Interviewer: The target is acyl carrier protein, with this sequence: MTTTADTILTEITGMLVEIVGDEFLLSEEVTMRTTFNEDLALESIEFVALAELLHHRYGSDVDLMGFLAEKDMDAILAMSVGELVTHIGRVTHTSLARAASASAPAAPAIPAAPSPSPTPAG

The starting binder is: SSMSKEEKKKKIEKLKKQIIKEFKDNGYDEEEAKSILKEFIENIPEDPEEQAKKVDEQLKEIDPDSKIIRKIRLILLILLVLLKKYKNN

Folding the sequences together gives this model.
């Protein structure tokens, strides 16, 4: 079940490339352990851009600024890409499960566009 | 998020204290730290992009290398976002 996390990580990496340019990211690979503050060193405007891309891709249940605001300062400063990936996977999986099982929530039903990465065979 | 109004108020005050402490740890006296923070939290724009620009531009004036104050850049953004949302409640 790591396929969902790998897909989300790939999508976040693409968003980061879009925001900061691939020239900046080519010197470091983005992994689940990459930190936003120390490794990526995003400016505030880049965080807002990321929050907007996440909202558009995953829907209103993914709220980056709200997720960060619930954390202590030390946790905010140390947050990794992997923590965000896990959060998104959890939120989106819960929404899909509730929609499938009997509730009629307004969860995103189908990906509006294919992922830039193909789904792994299997 | 799931934070109540009371939790937001508490978080805001904690963040303010931590920001002041970080400035003092980096060579500002308490009056300077309070004055700088006051300028960040006054006249917060409605638009999140403008909030982020305010943080980035004002920090560049204070710390052009972004070495010492980089830690608090995200904290300041979160503070401004919370203050704006709290005011609207």
């Amino acid at each position: 079940m790591t396929t969902t996390a790998d897909t989300i990580l790939t999508e976040i990496t693409g968003m980061l490339v879009e925001i900061v340019g691939d020239e900046f990211l080519l010197s470091e690979e983005v992994t689940m352990r990459t930190t936003f503050n120390e490794d990526l060193a995003l400016e505030s405007i880049e965080f807002v851009a990321l929050a907007e891309l996440l909202h558009h891709r995953y829907g209103s249940d993914v709220d980056l600024m709200g997720f960060l605001a619930e954390k202590d300062m030390d946790a905010i400063l140390a947050m990794s890409v992997g923590e965000l990936v896990t959060h998104i996977g959890r939120v989106t999986h819960t929404s899909l499960a509730r929609a499938a099982s009997a509730s009629a929530p307004a969860a995103p039903a189908i990906p509006a566009a294919p992922s830039p990465s193909p789904t792994p065979a299997g | 998020s799931s934070m109540s109004k009371e939790e937001k108020k508490k978080k805001i005050e904690k963040l303010k204290k931590q920001i002041i402490k970080e400035f003092k740890d980096n060579g500002y006296d308490e009056e300077e730290a309070k004055s700088i923070l006051k300028e960040f939290i006054e006249n917060i724009p409605e638009d999140p992009e403008e909030q982020a620009k305010k943080v980035d531009e004002q920090l560049k004036e204070i710390d052009p290398d972004s070495k010492i104050i980089r830690k608090i850049r995200l904290i300041l953004l979160i503070l401004l976002v919370l203050l704006k949302k709290y005011k609207n409640n």

Designer: All structures and binding effects here, however plausible, are computed rather than measured.

Interviewer: The first trial is K11Q/I78V. Binder K11, in helix 1, hydrogen-bonds to the target's K71 backbone, and I78, in helix 4, rests against target L68, A69 and I76. Is the interaction likely to be reinforced?

Designer: Yes, likely reinforced, making this the running best. Q11 keeps the bond and adds one to the target's A69 backbone, while V78 shifts from target I76 toward M65. Glutamine's amide suits exposed backbone, but either substitution could be responsible.

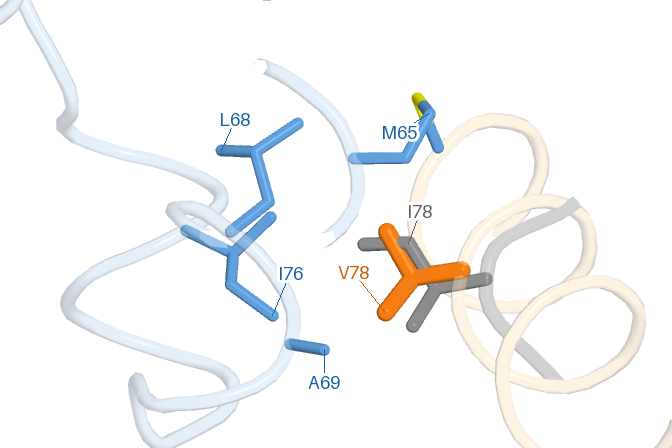
I78V beside target M65, L68, A69 and I76, with the old side chain gray, the new one orange and target residues blue. The close-ups each come from a single predicted structure, whose polar contacts are dashed; some don't hold up in repeat predictions, and the text doesn't count them.

Interviewer: Binder D56, in helix 3, hydrogen-bonds to target S44 and I45, near the like-charged E43. R73, in helix 4, bonds to the target's A41 and L42 backbone. Where does D56L/R73V stand against the running best?

Designer: Far behind in the prediction, with no reliable placement on the target. Neither new side chain can hydrogen-bond, which probably leaves this polar patch without partners.

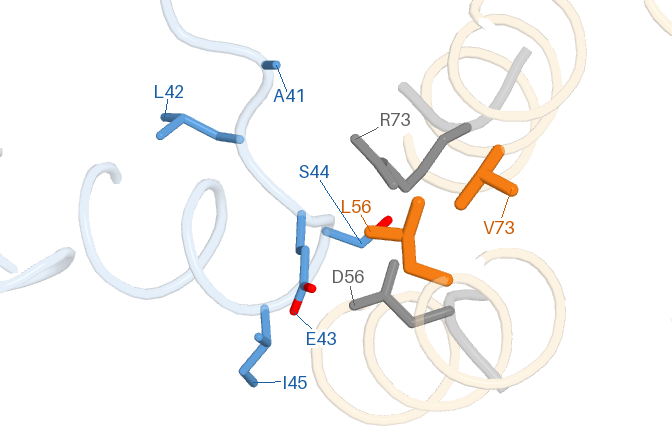
D56L/R73V laid onto the earlier design's pose, with target A41 through I45.

Interviewer: Binder Q18, in helix 1, lies against target M73. Hypothetically, would Q18A make binding worse or better?

Designer: Better, as modelled, and it is carried forward. Alanine still touches that methionine. A small nonpolar group may suit it better than an amide, and alanine favors helices.

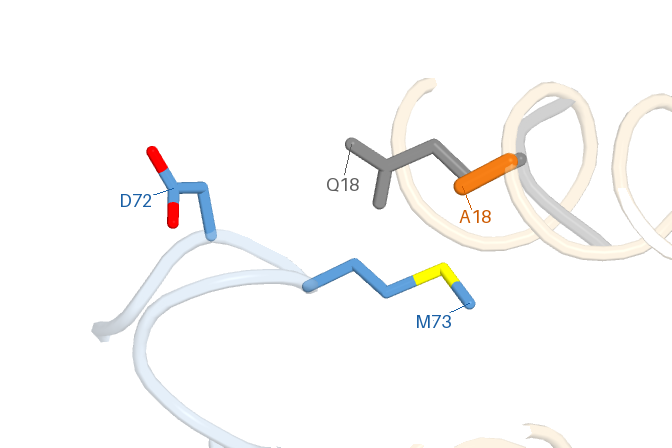
Q18A beside target D72 and M73.

Interviewer: Next is E22W/R73H/V78F. Binder E22, in helix 1, grazes target M73, R73 holds the target's backbone, and V78 meets target L68, A69 and I76. What is the expected affinity change?

Designer: A large predicted decrease, and the binding position becomes uncertain. Phenylalanine may crowd the space valine fills, though the other substitutions could also be to blame.

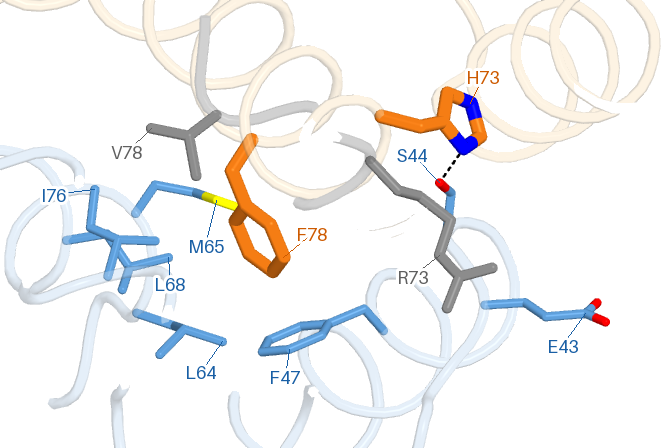
V78F and R73H with target E43, S44, F47, M65, L68 and I76.

Interviewer: In helix 4, binder R70 bonds through its backbone to target N37, and L77 sits against target S44, V48 and M65. With D56 bonded at target S44, is binding tighter or looser after D56G/R70S/L77Y?

Designer: Much looser, computationally, with no dependable complex. Glycine gives up aspartate's hydrogen bonds, and tyrosine brings bulk and a hydroxyl to a largely nonpolar spot. Either might matter.

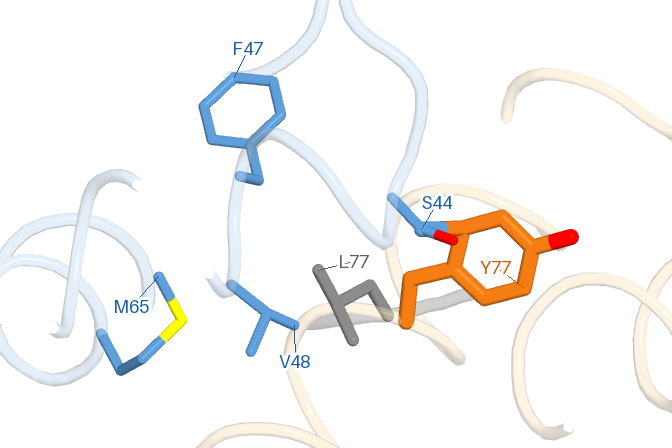
L77Y among target S44, F47, V48 and M65.

Interviewer: In helix 3, binder P48 brushes target V48, and A52 nestles against target S44, I45 and V48. Is P48V/A52T likely to reinforce the interaction?

Designer: No, it is likely undermined, and badly. Both new residues touch those same partners, but binder E49 and V55 lose contact with target I45 and S44. The branched threonine may push the helix away, though losing proline could contribute.

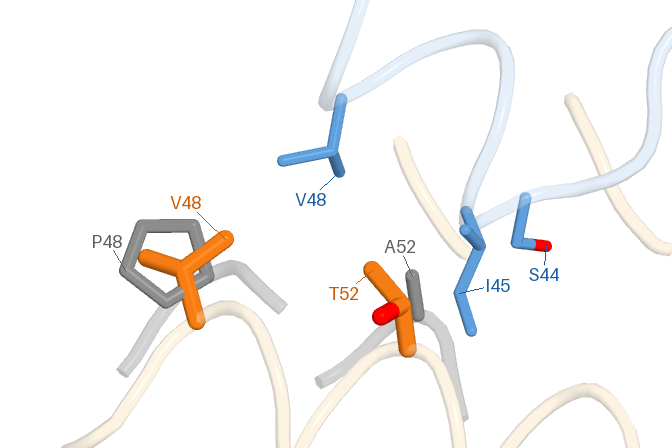
A52T and P48V facing target S44, I45 and V48.

Interviewer: Binder M3, in the opening loop, touches target E70, while R70 and R73 bond to the target's N37 to L42 stretch. Where does M3V/R70W/R73L stand?

Designer: Far behind the running best in predicted binding, without a trustworthy arrangement. Replacing both arginines with hydrophobic residues probably suits this polar, acidic region poorly.

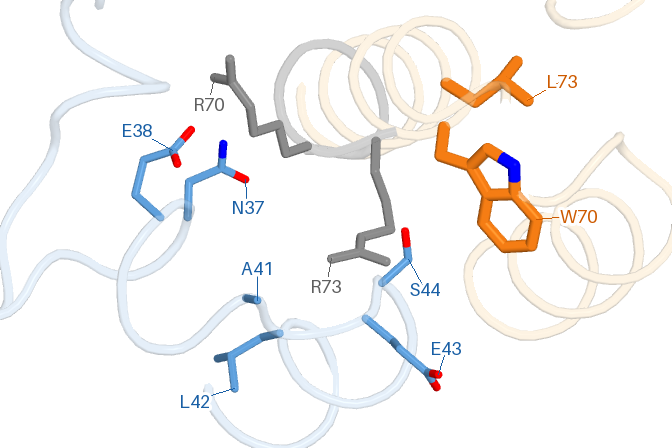
R73L and R70W laid onto the earlier design's pose, with target N37, E38 and A41 through S44.

Interviewer: Would A52L alone, where the binder's alanine meets target S44, I45 and V48, make binding worse or better?

Designer: Far worse, the prediction says, and the binder finds no convincing position. Together with the threonine variant, this suggests room for only a very small side chain.

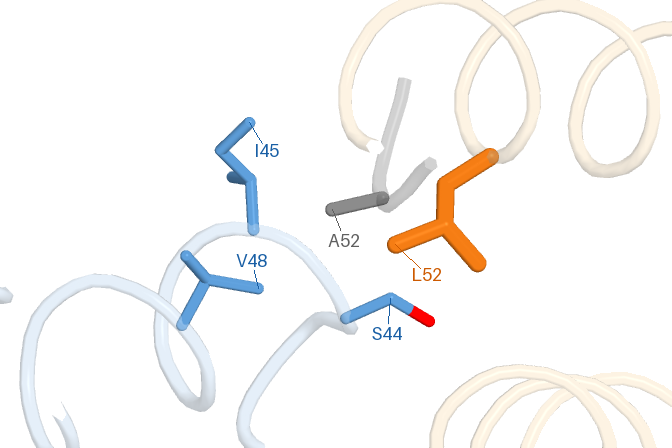
A52L against target S44, I45 and V48.

Interviewer: Binder E49, in helix 3, touches target I45 near the like-charged E52. L74, in helix 4, contacts target F47 and I76, and R73 still bonds to backbone. What affinity change is expected for E49L/R73W/L74M?

Designer: A large decrease is expected. L49 removes the repulsion, W73 spreads across target L42, E43, S44 and F47 but loses the A41 bond, and M74 extends to target F36 and N37. The broader contact doesn't explain the drop.

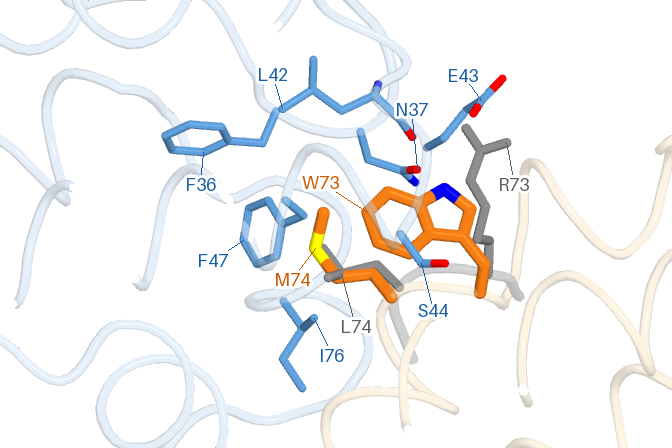
R73W and L74M with target F36, N37, L42, E43, S44, F47 and I76.

Interviewer: Binder D56 bonds to target S44 and I45, but sits near the negative E43. Tighter or looser after D56R?

Designer: Much looser, as computed. Arginine forms a salt bridge with target E43, yet the bonds to S44 and I45 vanish, and binder A52, V55 and R73 lose contacts too. A short hydrogen-bond acceptor apparently matters more here than opposite charge.

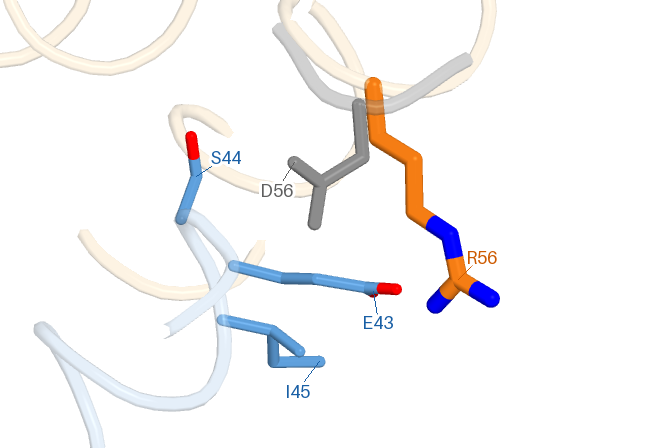
D56R beside target E43, S44 and I45.

Interviewer: Binder E49 touches target I45, L74 meets target F47 and I76, and V78 meets target L68, A69 and I76. Is E49D/L74F/V78I likely to reinforce binding?

Designer: No, it is likely to be severely undermined. D49 and I78 keep those partners, while F74 leaves target I76 and reaches F36, N37 and L42. The ring may fit poorly, but its effect isn't isolated.

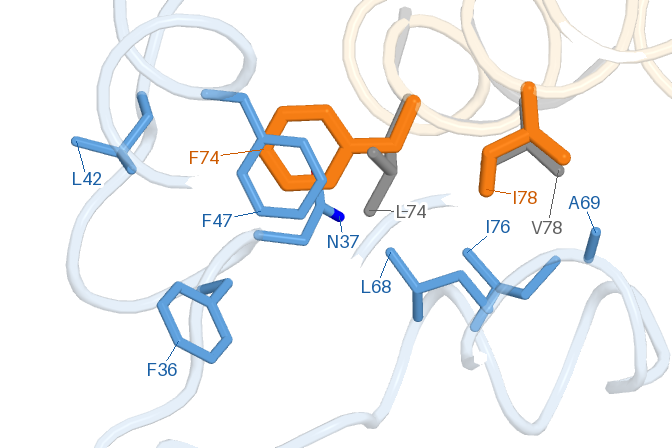
L74F and V78I with target F36, N37, L42, F47, L68, A69 and I76.

Interviewer: Where does R73M alone stand, given the binder arginine's bonds to the target's A41 and L42 backbone and its contact with E43?

Designer: Behind the running best, by prediction. Methionine lies against target E43 and S44 without those bonds, suggesting that this position benefits from a polar group.

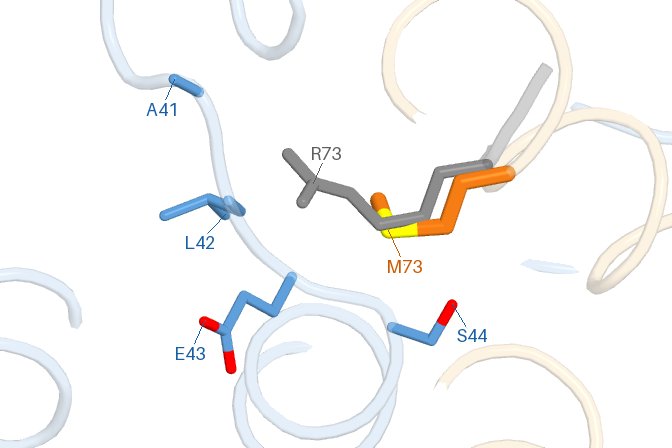
R73M beside target A41, L42, E43 and S44.

Interviewer: Now I69Y/R73N/V81S, all in helix 4. Binder I69 has no steady contact, R73 makes those backbone bonds, and V81 touches target M65. Worse or better?

Designer: Better in the model, so this becomes the running best. Y69 and N73 both hydrogen-bond to target S44, S81 stays against target M65, and binder R70 gains a bond to target N37. These bonds may compensate for those arginine made, though no substitution can take sole credit.

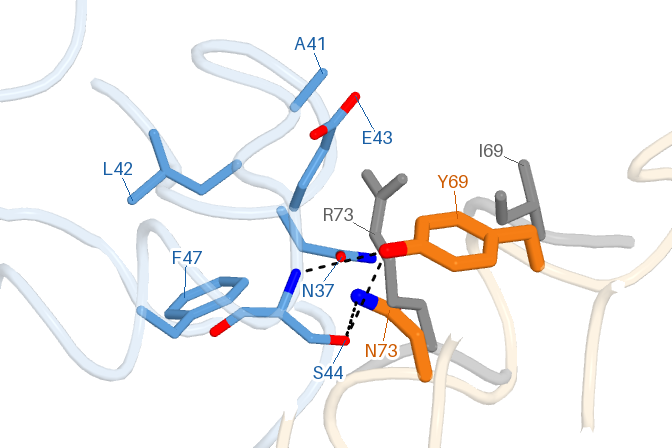
R73N and I69Y with target N37, A41 through S44, and F47.

Interviewer: Binder S2, in the opening loop, only skims target E70. What is the expected affinity change for S2N?

Designer: None to speak of is predicted, so serine stays. Asparagine makes no lasting contact, consistent with a peripheral position.

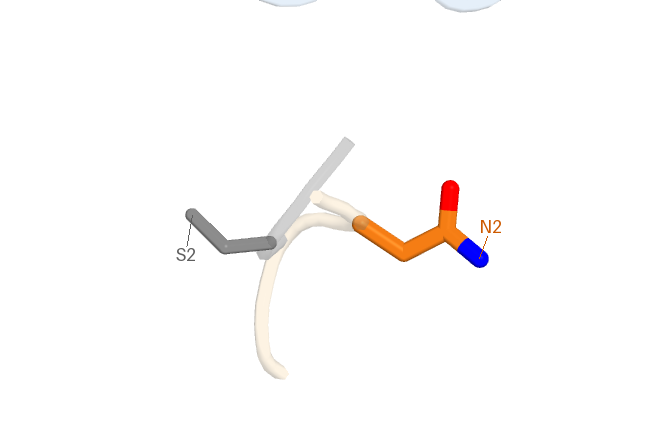
S2N, with no target residue close enough to draw.

Interviewer: Binder Q11 bonds to the target's A69 and K71 backbone, and L77 rests against target S44, V48 and M65. Tighter or looser after Q11Y/L77F?

Designer: Much looser, in the prediction. Y11 loses the bond to target A69, while F77 keeps leucine's partners. The missing bond or a crowded ring could be responsible; tyrosine at binder position 77 also belonged to a poorly faring variant.

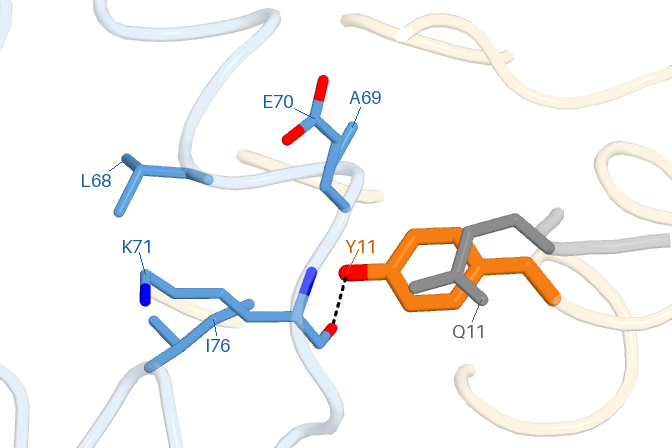
Q11Y beside target L68 through K71, and I76.

Interviewer: Binder S2 skims target E70, and E46, in a loop, has no steady partner. Is S2N/E46D likely to reinforce the interaction?

Designer: No, it is likely left as is, and the running best stays. N2 merely grazes the same glutamate and D46 remains unengaged, so both positions probably contribute little.

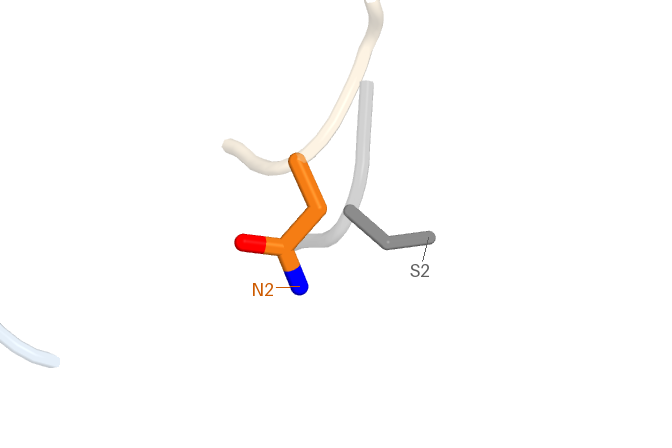
The S2N substitution, with no target residue near enough to show.

Interviewer: Binder I75, in helix 4, lies against target M73, I76 and L77. Where does I75L stand?

Designer: Level with the running best, as modelled, and it isn't kept. Leucine covers the same hydrophobic patch, which seems to accept either shape. Elsewhere, nonpolar contacts appear while binder Y69 and N73 lose their bonds to the target's S44 side chain.

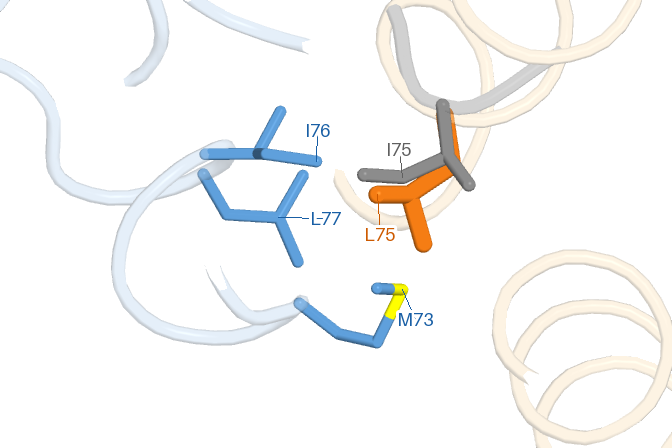
I75L against target M73, I76 and L77.

Interviewer: Binder A18 touches target M73, E49 sits by target I45 and E52, and L74 meets target F47, L68 and I76. Would A18G/E49D/L74Q make binding worse or better?

Designer: Neither, by prediction, so the running best holds. G18 hardly reaches the methionine, D49 keeps glutamate's neighbors, and Q74 touches target N37 and F47. Binder position 74 apparently needn't be strictly hydrophobic, at least in this combination.

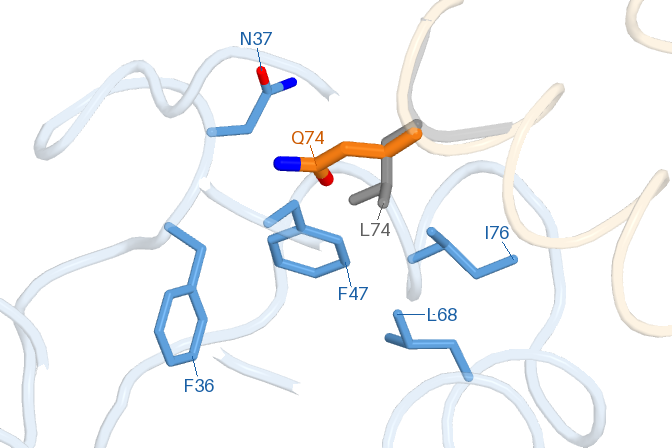
L74Q among target F36, N37, F47, L68 and I76.

Interviewer: Which design is best overall?

Designer: The one carrying K11Q/Q18A/I69Y/R73N/I78V/V81S. It is predicted to bind far better than the start, with a confidently modelled interface: SSMSKEEKKKQIEKLKKAIIKEFKDNGYDEEEAKSILKEFIENIPEDPEEQAKKVDEQLKEIDPDSKIYRKINLILLVLLSLLKKYKNN

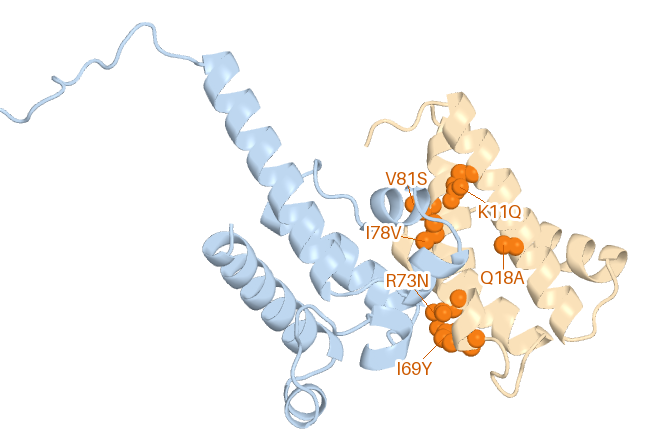
The final complex, with the target pale blue, the binder pale orange and side chains differing from the start as orange spheres.

Interviewer: What does this target want from a binder?

Designer: The predictions favor modest aliphatic side chains on binder helix 4: L74, I75, L77 and V78 cover target F47, V48, M65, L68, A69, M73, I76 and L77. Leucine also serves at binder position 75, and glutamine may be tolerated at 74. Alanine suits binder positions 18, beside target M73, and 52, against target S44 and I45.

Around that core, they favor hydrogen-bonding partners: binder D56, Y69 and N73 at target S44, R70 at target N37, and Q11 at the target's A69 and K71 backbone.

They argue against enlarging binder A52, trading D56 for a salt bridge, or making position 73 nonpolar. Aromatic rings at binder positions 74, 77 and 78 also look unfavorable, although they appear only alongside other substitutions.